Fitting a nanobody to a helical face of a RelE/ParE family toxin

A protein surface that mixes greasy and charged side chains poses a double problem: a binder must cover the nonpolar parts without burying a charge that has no partner. The site here, on a type II toxin-antitoxin system RelE/ParE family toxin from Roseburia inulinivorans, was such a surface, with methionines, isoleucines and a tyrosine set among acidic and basic residues. All structures and binding effects described here were predicted; none were measured.

The target sequence was: MFKIIFYEDKNGKCELQRYLIELKRKADNGNKNARINLNKIVAYIDMLEEMGTRIGEPITKHLYGEIWELRPQGNRILYAYYENDTFILLHHFKKKTRKTPKRELEKAVNNLQDYRERMEK

The starting nanobody was: QVKLEESGGGLVQAGRSLRLSCAASEHLDDFQFMGWFRQAPGKERESVAVIVNEDDEGSYADSVKGRFTISRDNAKKTLYLQMNSLKPEDTAVYYCAAFRERGSKPSSWGQGTQVTVSS

Backbone model:
């Protein structure tokens, strides 16, 4: 079993958490697509927490270096392993193309570096 | 521990249909989600279809969308995969899996059922 950490920037902002809160608000107001989307994202995060990367594609995929990708339909969550059986969810974006854009990967890499610098000081 | 038993695999000609069943030892509503996975020889395991507890619609891998349908019968504690318009590329061992909410009990996998599609 693994630990899941949501990346927060230096101001304590977490883009993924904000997105999930908005999905829940819409779902509670009867938006079925938001409820399905929320349930898939939560389920994929819970699967990562229980099994790690061994659940395989298409649920998760290694992208580049330390960066992995959770693939809940319509969404992508970039994450990395960090010591002591911990995964850090670094960046979320909505899928628009089959291939992960370089910009999104770079953002995840930058967020991982920011996390390490702040936690290691 | 939950037990999952797949059945319904076999040898079938391309273009034909098969229906896989997964009998569970517990109520299906006890799982956060369930799914079908497959592994072809020499390839990595891939997700085929998943169904989330509060949703009667499944989510599908692009390769099977429009051809496969995941469904469940809560009274029979059974998960189904209807596979239509089968292709040789669908040849694999198919596994049923059930996943619980975080912090309860570990997920469970069936032993698998072979599906072979001849051209």
């Amino acid at each position: 079993m693994f630990k899941i950490i949501f990346y927060e920037d230096k101001n304590g902002k977490c883009e993924l958490q904000r997105y999930l809160i908005e999905l829940k608000r819409k779902a509670d107001n009867g938006n079925k697509n938001a409820r399905i989307n929320l349930n898939k994202i939560v389920a994929y995060i819970d699967m990562l927490e229980e099994m790690g990367t061994r659940i395989g594609e298409p649920i998760t995929k290694h992208l580049y270096g330390e960066i992995w990708e959770l693939r809940p339909q319509g969404n992508r969550i970039l994450y990395a392993y960090y010591e002591n059986d911990t995964f850090i969810l670094l960046h979320h974006f909505k899928k628009k193309t089959r291939k992960t854009p370089k910009r999104e990967l770079e953002k995840a890499v930058n967020n991982l570096q920011d996390y390490r610098e702040r936690m290691e000081k | 521990q939950v037990k999952l038993e797949e059945s319904g695999g076999g040898l079938v000609q391309a273009g034909r249909s098969l229906r896989l069943s997964c009998a569970a030892s517990e109520h299906l509503d006890d799982f956060q989600f369930m799914g079908w996975f497959r592994q072809a020889p020499g390839k990595e395991r891939e997700s085929v279809a998943v169904i989330v507890n509060e949703d009667d619609e499944g989510s599908y891998a692009d390769s099977v969308k429009g051809r496969f349908t995941i469904s469940r019968d809560n009274a029979k504690k059974t998960l189904y995969l209807q596979m239509n318009s089968l292709k040789p590329e669908d040849t694999a061992v198919y596994y049923c899996a059930a996943f619980r909410e975080r912090g309860s009990k570990p997920s469970s996998w069936g032993q698998g059922t072979q599906v072979t599609v001849s051209s």

Residues are numbered sequentially along each chain, not by an antibody scheme. Each candidate was built from, and compared with, the best design so far, called the parent.

The R102L variant's predicted affinity for the target decreased, and it was discarded. In the parent, Arg102 of CDR3 lay against the target's Glu49 and formed a salt bridge with it. Leucine cannot pair with a carboxylate, which may explain the loss, although the candidate had no reliable pose to inspect.

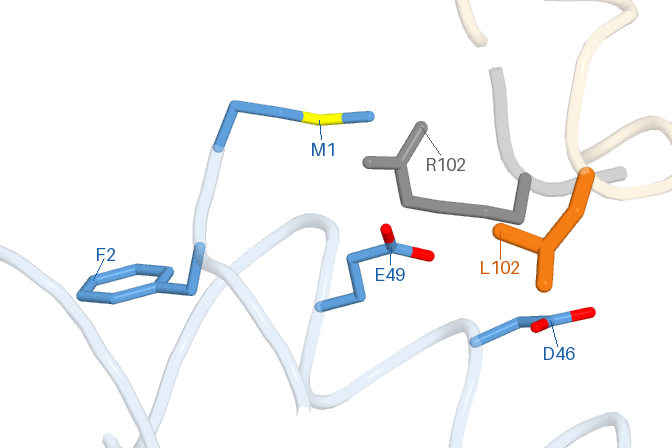
R102L near target Met1, Phe2, Asp46 and Glu49, with the old side chain gray, the new one orange and target residues blue. In every panel, a dashed line is a polar contact in that particular model; the discussion ignores those that don't recur across predictions.

E57D in CDR2, with F99W and R102Y in CDR3, seemed to diminish modelled affinity, so the parent stayed. Neither Glu57 nor Phe99 of the binder had held a steady contact, while tyrosine removed the charge facing the target's Glu49. The pose was uncertain, and no single substitution could be blamed.

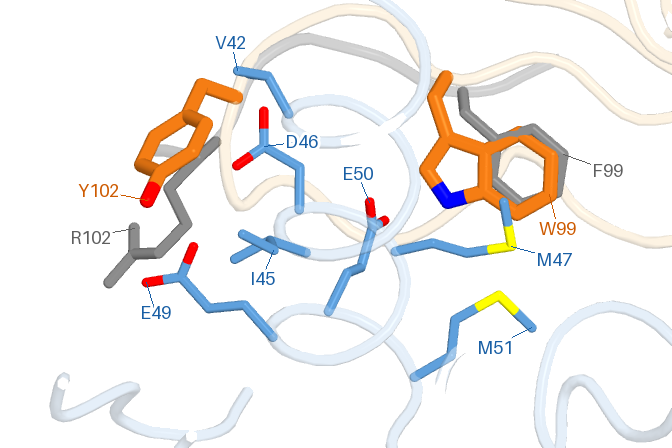
R102Y and F99W laid onto the parent's pose, near target Asp46, Met47, Glu49 and Glu50.

P106S made predicted binding stronger, and this candidate became the parent. Neither proline nor serine at this CDR3 position touched the target steadily, so the contacts did not explain the gain. Removing proline's backbone constraint may have let the loop settle differently.

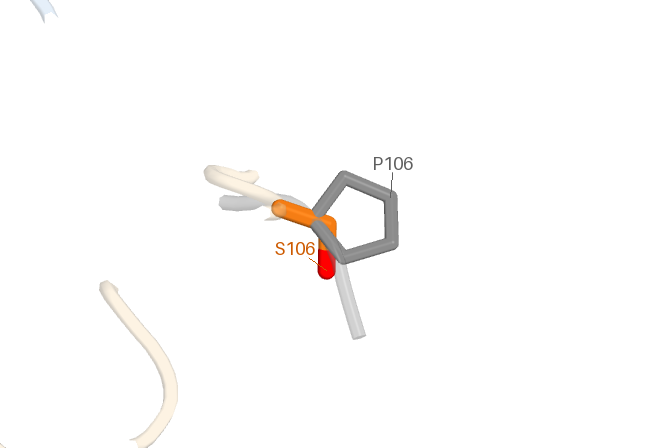
P106S, with the old binder laid onto the new pose and no target residue close enough to draw.

With V50M and S59I in CDR2, computed affinity fell, and both were dropped. The binder's Val50 had packed against the target's Ile59, and its Ser59 had hydrogen-bonded to the target's Tyr44. Both replacements were larger, and isoleucine has no hydroxyl. Crowding or a lost bond was plausible, but no dependable pose emerged.

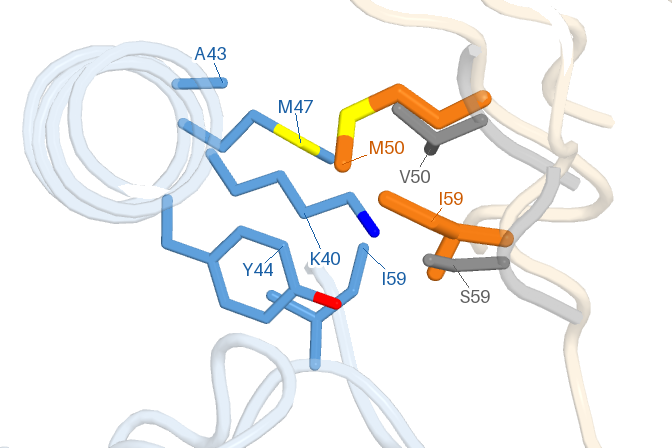
V50M and S59I near target Lys40, Ala43, Tyr44, Met47 and Ile59.

D55Q appeared to lower predicted affinity and was not kept. Asp55 of CDR2 had rested on the target's Ile36 and paired with its Lys40. Glutamine is neutral and longer, and without a credible pose it was unclear which difference mattered.

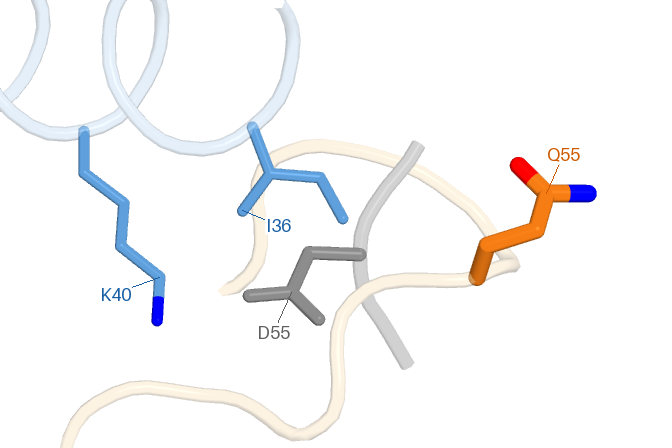
D55Q beside target Ile36 and Lys40.

N53Y made essentially no difference to predicted binding, and the parent was retained. Asn53 of CDR2 had shared a backbone hydrogen bond with the target's Asn39, which tyrosine only grazed. Elsewhere, the binder's Glu54 gained a salt bridge to target Arg35 while its Gln32 lost a hydrogen bond to target Asp46, so gains and losses may have cancelled.

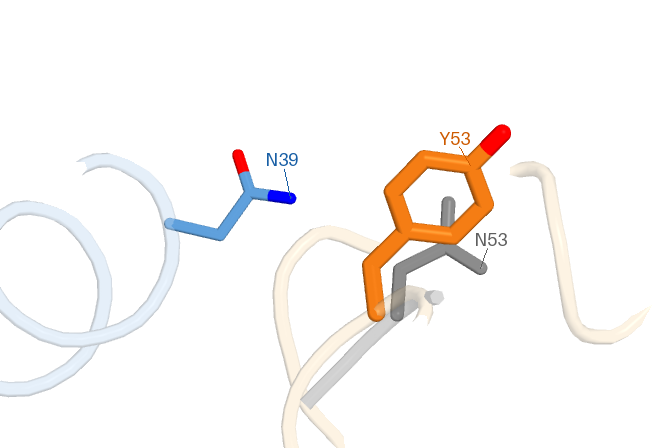
N53Y beside target Asn39.

The E54T variant's predicted affinity decreased, and it was set aside. In this parent, Glu54 of CDR2 only brushed the target's Arg35, Ile36 and Asn39, and the candidate could not be placed with confidence. Contacts therefore explained little, though short, neutral threonine would forfeit any attraction to Arg35.

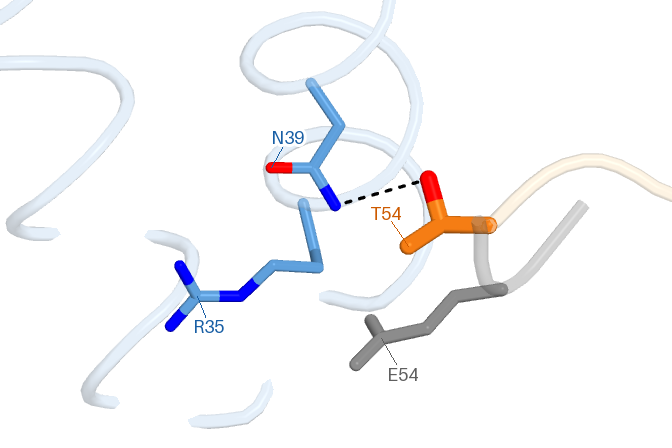
E54T beside target Arg35 and Asn39.

S59Y seemed to diminish computed affinity, leaving the parent in place. Tyrosine kept a hydroxyl but carried it much farther out than the serine that had bonded to the target's Tyr44. As with isoleucine here, the pose was unreliable, and both results suggested little room for bulk.

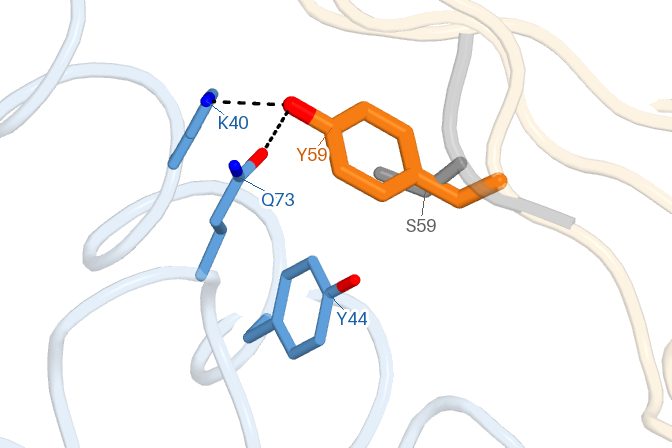
S59Y near target Lys40, Tyr44 and Gln73.

Q32R in CDR1 and S107L in CDR3 made predicted binding much stronger, and both passed into the new parent. Gln32 had touched the target's Ala43 and hydrogen-bonded to its Asp46; arginine covered target Val42 as well and formed a salt bridge with Asp46. Ser107 had hydrogen-bonded to the target's Glu50, whereas leucine packed against Glu50 and Met51. The binder's Phe33 also reached target Met51, and its Glu54 paired with target Arg35. Charge pairing and nonpolar burial probably helped, but their shares could not be separated.

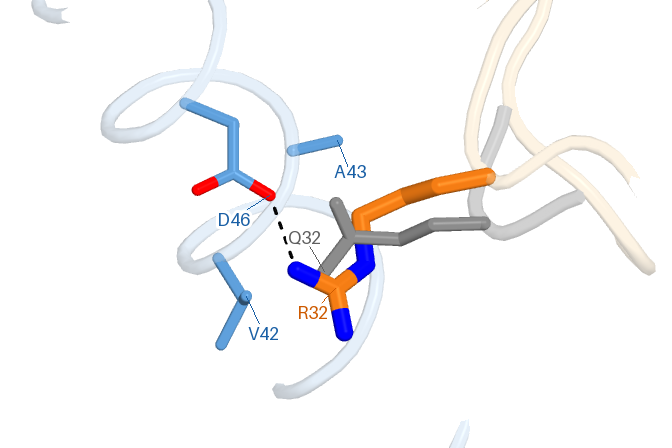
Q32R beside target Val42, Ala43 and Asp46.

For R32K, F33L and G103R together, predicted affinity decreased, and the candidate was rejected. Lysine kept arginine's contacts, including the bridge to target Asp46, and Arg103 in CDR3 found no steady partner. In CDR1, Phe33 had covered the target's Ala43, Met47 and Met51, while leucine touched Ala43 and Tyr44. Neighboring contacts shifted too, so the cause remained open.

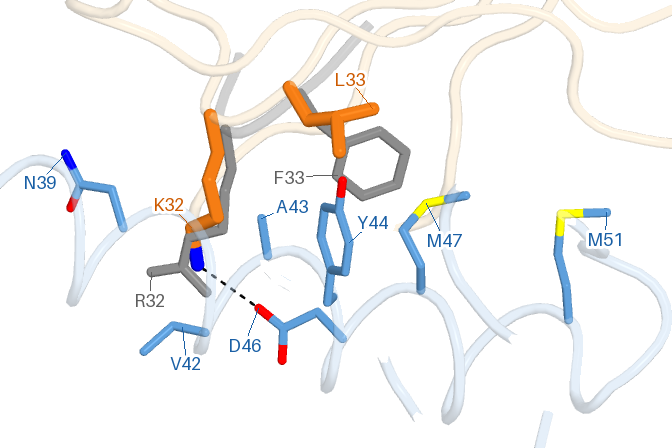
R32K and F33L near target Ala43, Tyr44, Asp46, Met47 and Met51.

E101K with G103R seemed to leave predicted affinity intact, and the parent stood. Neither CDR3 position held a steady contact before or after. Added positive charge apparently did little without an acidic partner in reach.

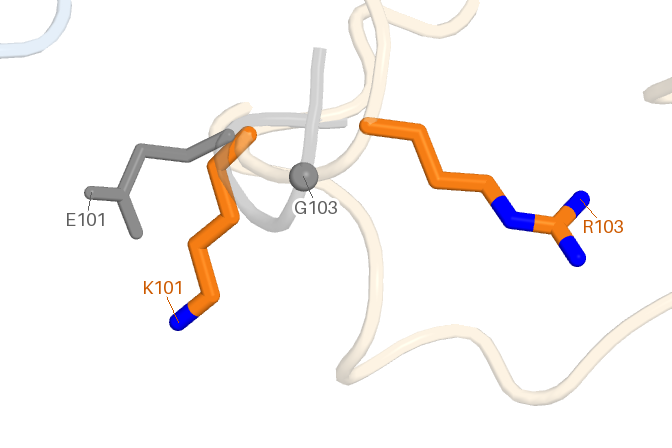
G103R and E101K, with no target residue close enough to draw.

R32H, D55E and K105H made modelled binding much weaker and were abandoned. The binder's Arg32 and its CDR3 residue Lys105 had both formed salt bridges with the target's Asp46. His32 lay on target Asn39 and Ala43 instead, and His105 made no steady contact. Glu55 kept the bridge to target Lys40 but lost the packing on Ile36 and Lys40. Histidine is short and mostly neutral, so losing both bridges to Asp46 was a likely cause, even though the binder's Arg102 moved in to pair with it.

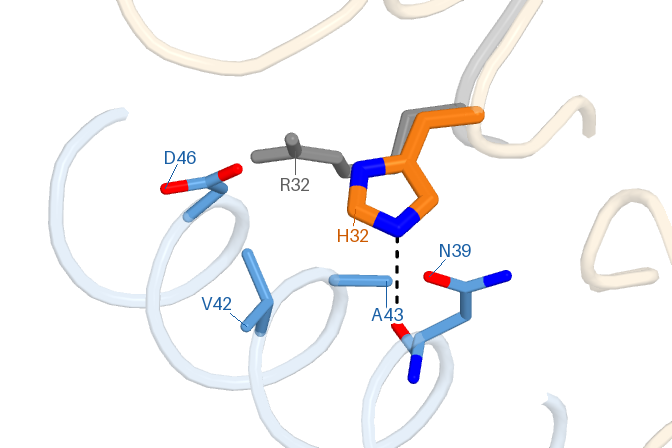
R32H near target Asn39, Val42, Ala43 and Asp46.

With F99L and G103R, predicted affinity was maintained, and the parent was unchanged. Phe99 had packed on the target's Asp46 and Glu50; the smaller leucine kept only Asp46, and Arg103 again had no steady contact. The binder's Leu107 gained target Met47 as its Phe33 lost Met51, suggesting a roughly even trade.

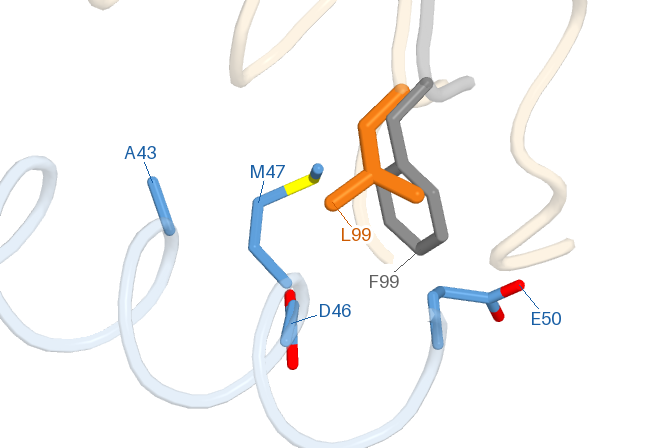
F99L near target Ala43, Asp46, Met47 and Glu50.

D55S appeared to leave computed affinity intact and was not adopted. Serine gave up the salt bridge to the target's Lys40 and scarcely reached Lys40 or Ile36. That bridge thus seemed dispensable in this parent, and the earlier glutamine result may have reflected size or a different parent more than charge.

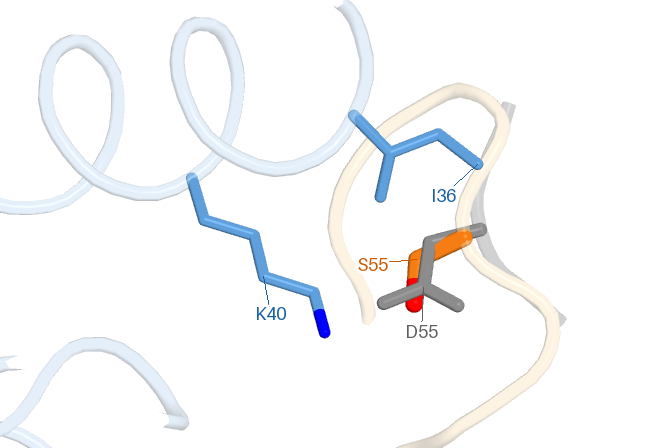
D55S beside target Ile36 and Lys40.

F33L, F99L and G103R made predicted binding stronger, and all three were carried forward. Leu33 exchanged the target's Met51 for Tyr44 while keeping Ala43 and Met47. Leu99 exchanged target Glu50 for Met47 while keeping Asp46, and Arg103 remained without a partner. The binder's Val50 also shifted from target Met47 to Tyr44. Since F99L with G103R had been neutral, F33L made the difference here, yet it had been part of a weaker candidate with Lys32 and Phe99. The two leucines may have fitted around Met47 best as a pair.

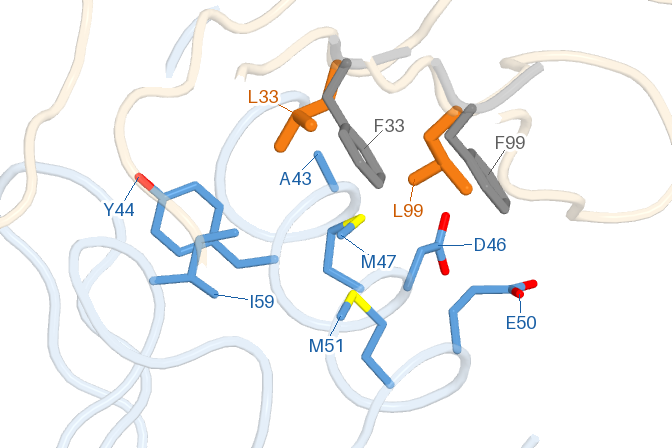
F33L and F99L near target Ala43, Tyr44, Asp46, Met47, Glu50 and Met51.

The E101K variant's predicted affinity was maintained, so the parent stayed. Neither glutamate nor lysine engaged the target steadily, which probably explained why reversing the charge mattered so little.

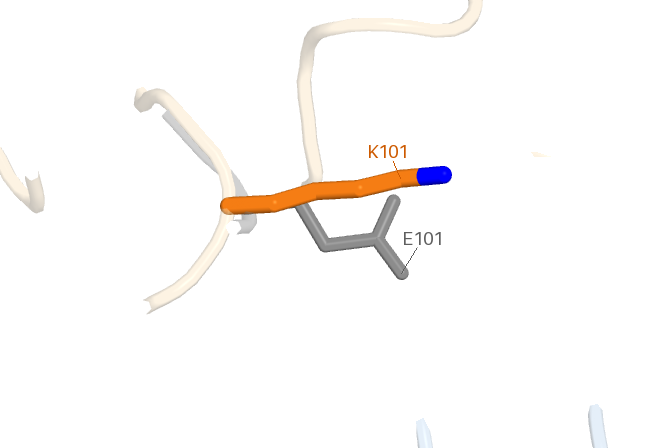
E101K, with no target residue near enough to show.

D55S, made on this parent, seemed to leave modelled affinity intact and was not taken up. Aspartate's packing on the target's Ile36 and Lys40 again dwindled to a light touch, and the salt bridge disappeared. Such a pair may gain little over contact with water.

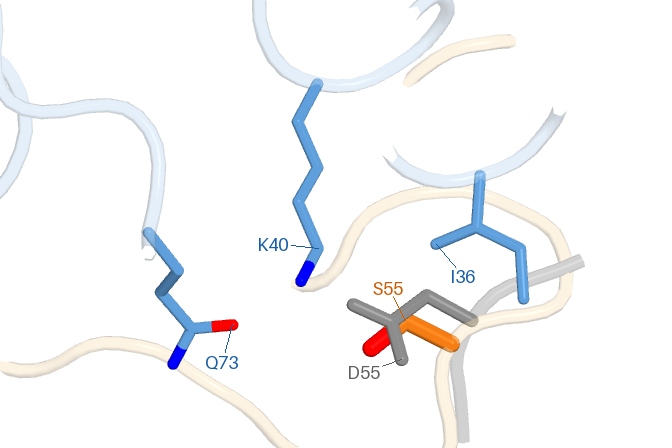
D55S near target Ile36, Lys40 and Gln73.

N53I, R102D and K105R made predicted binding no different, and the parent was kept. Ile53 packed on the target's Asn39, which asparagine had only skimmed. Arg105 kept lysine's bridge to target Glu49 but not to Asp46, and the binder's Arg32 also lost its bridge to Asp46 while gaining a hydrogen bond to target Asn39. The new contacts may have offset those losses. Position 102 had no steady contact before or after, so its charge apparently mattered less than in the starting design.

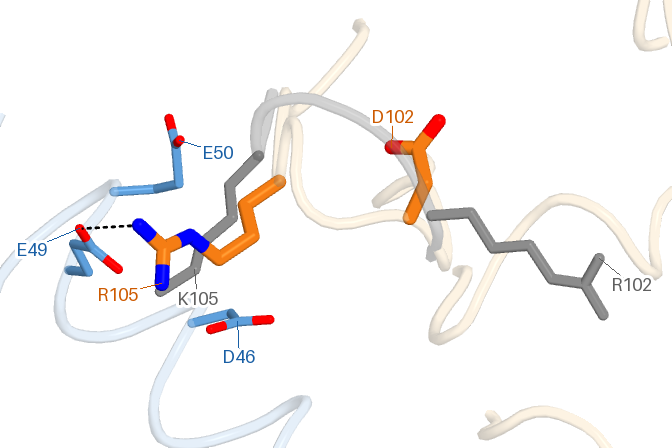
K105R and R102D near target Asp46, Glu49 and Glu50.

The best design overall carried Q32R, F33L, F99L, G103R, P106S and S107L. It was predicted to bind far more strongly than the start, with a confidently modelled interface.

Its sequence was: QVKLEESGGGLVQAGRSLRLSCAASEHLDDFRLMGWFRQAPGKERESVAVIVNEDDEGSYADSVKGRFTISRDNAKKTLYLQMNSLKPEDTAVYYCAALRERRSKSLSWGQGTQVTVSS

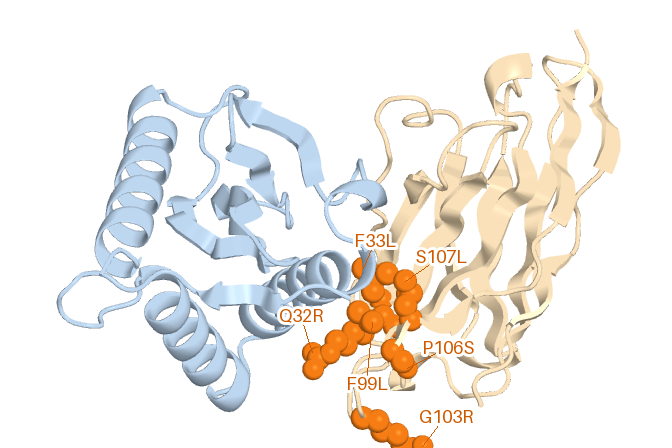
The final complex, with the target pale blue, the binder pale orange and side chains that differ from the start as orange spheres.

The predictions favored a nonpolar center bordered by well-placed charges. Leucines at binder positions 33, 99 and 107 surrounded the target's Met47 and extended to its Tyr44 and Met51. The binder's Val50 covered target Tyr44 and Ile59, while framework Phe37 and Trp109 lay on target Met51. Alongside, long positive side chains at binder positions 32 and 105 met the target's Asp46 and Glu49. On the binder's CDR2, the models preferred a small hydroxyl at 59 for target Tyr44 and glutamate at 54 for target Arg35.

The predictions argued against bulk at binder position 59, threonine at 54, glutamine at 55, and the combination that put histidines at 32 and 105. They also disfavored removing Arg102 while it paired with the target's Glu49. Serine at 55 was tolerated, and extra positive charge at 101 and 103 brought no evident benefit by itself. Charge appeared useful only where it had a partner, and nonpolar side chains were best judged together with their neighbors.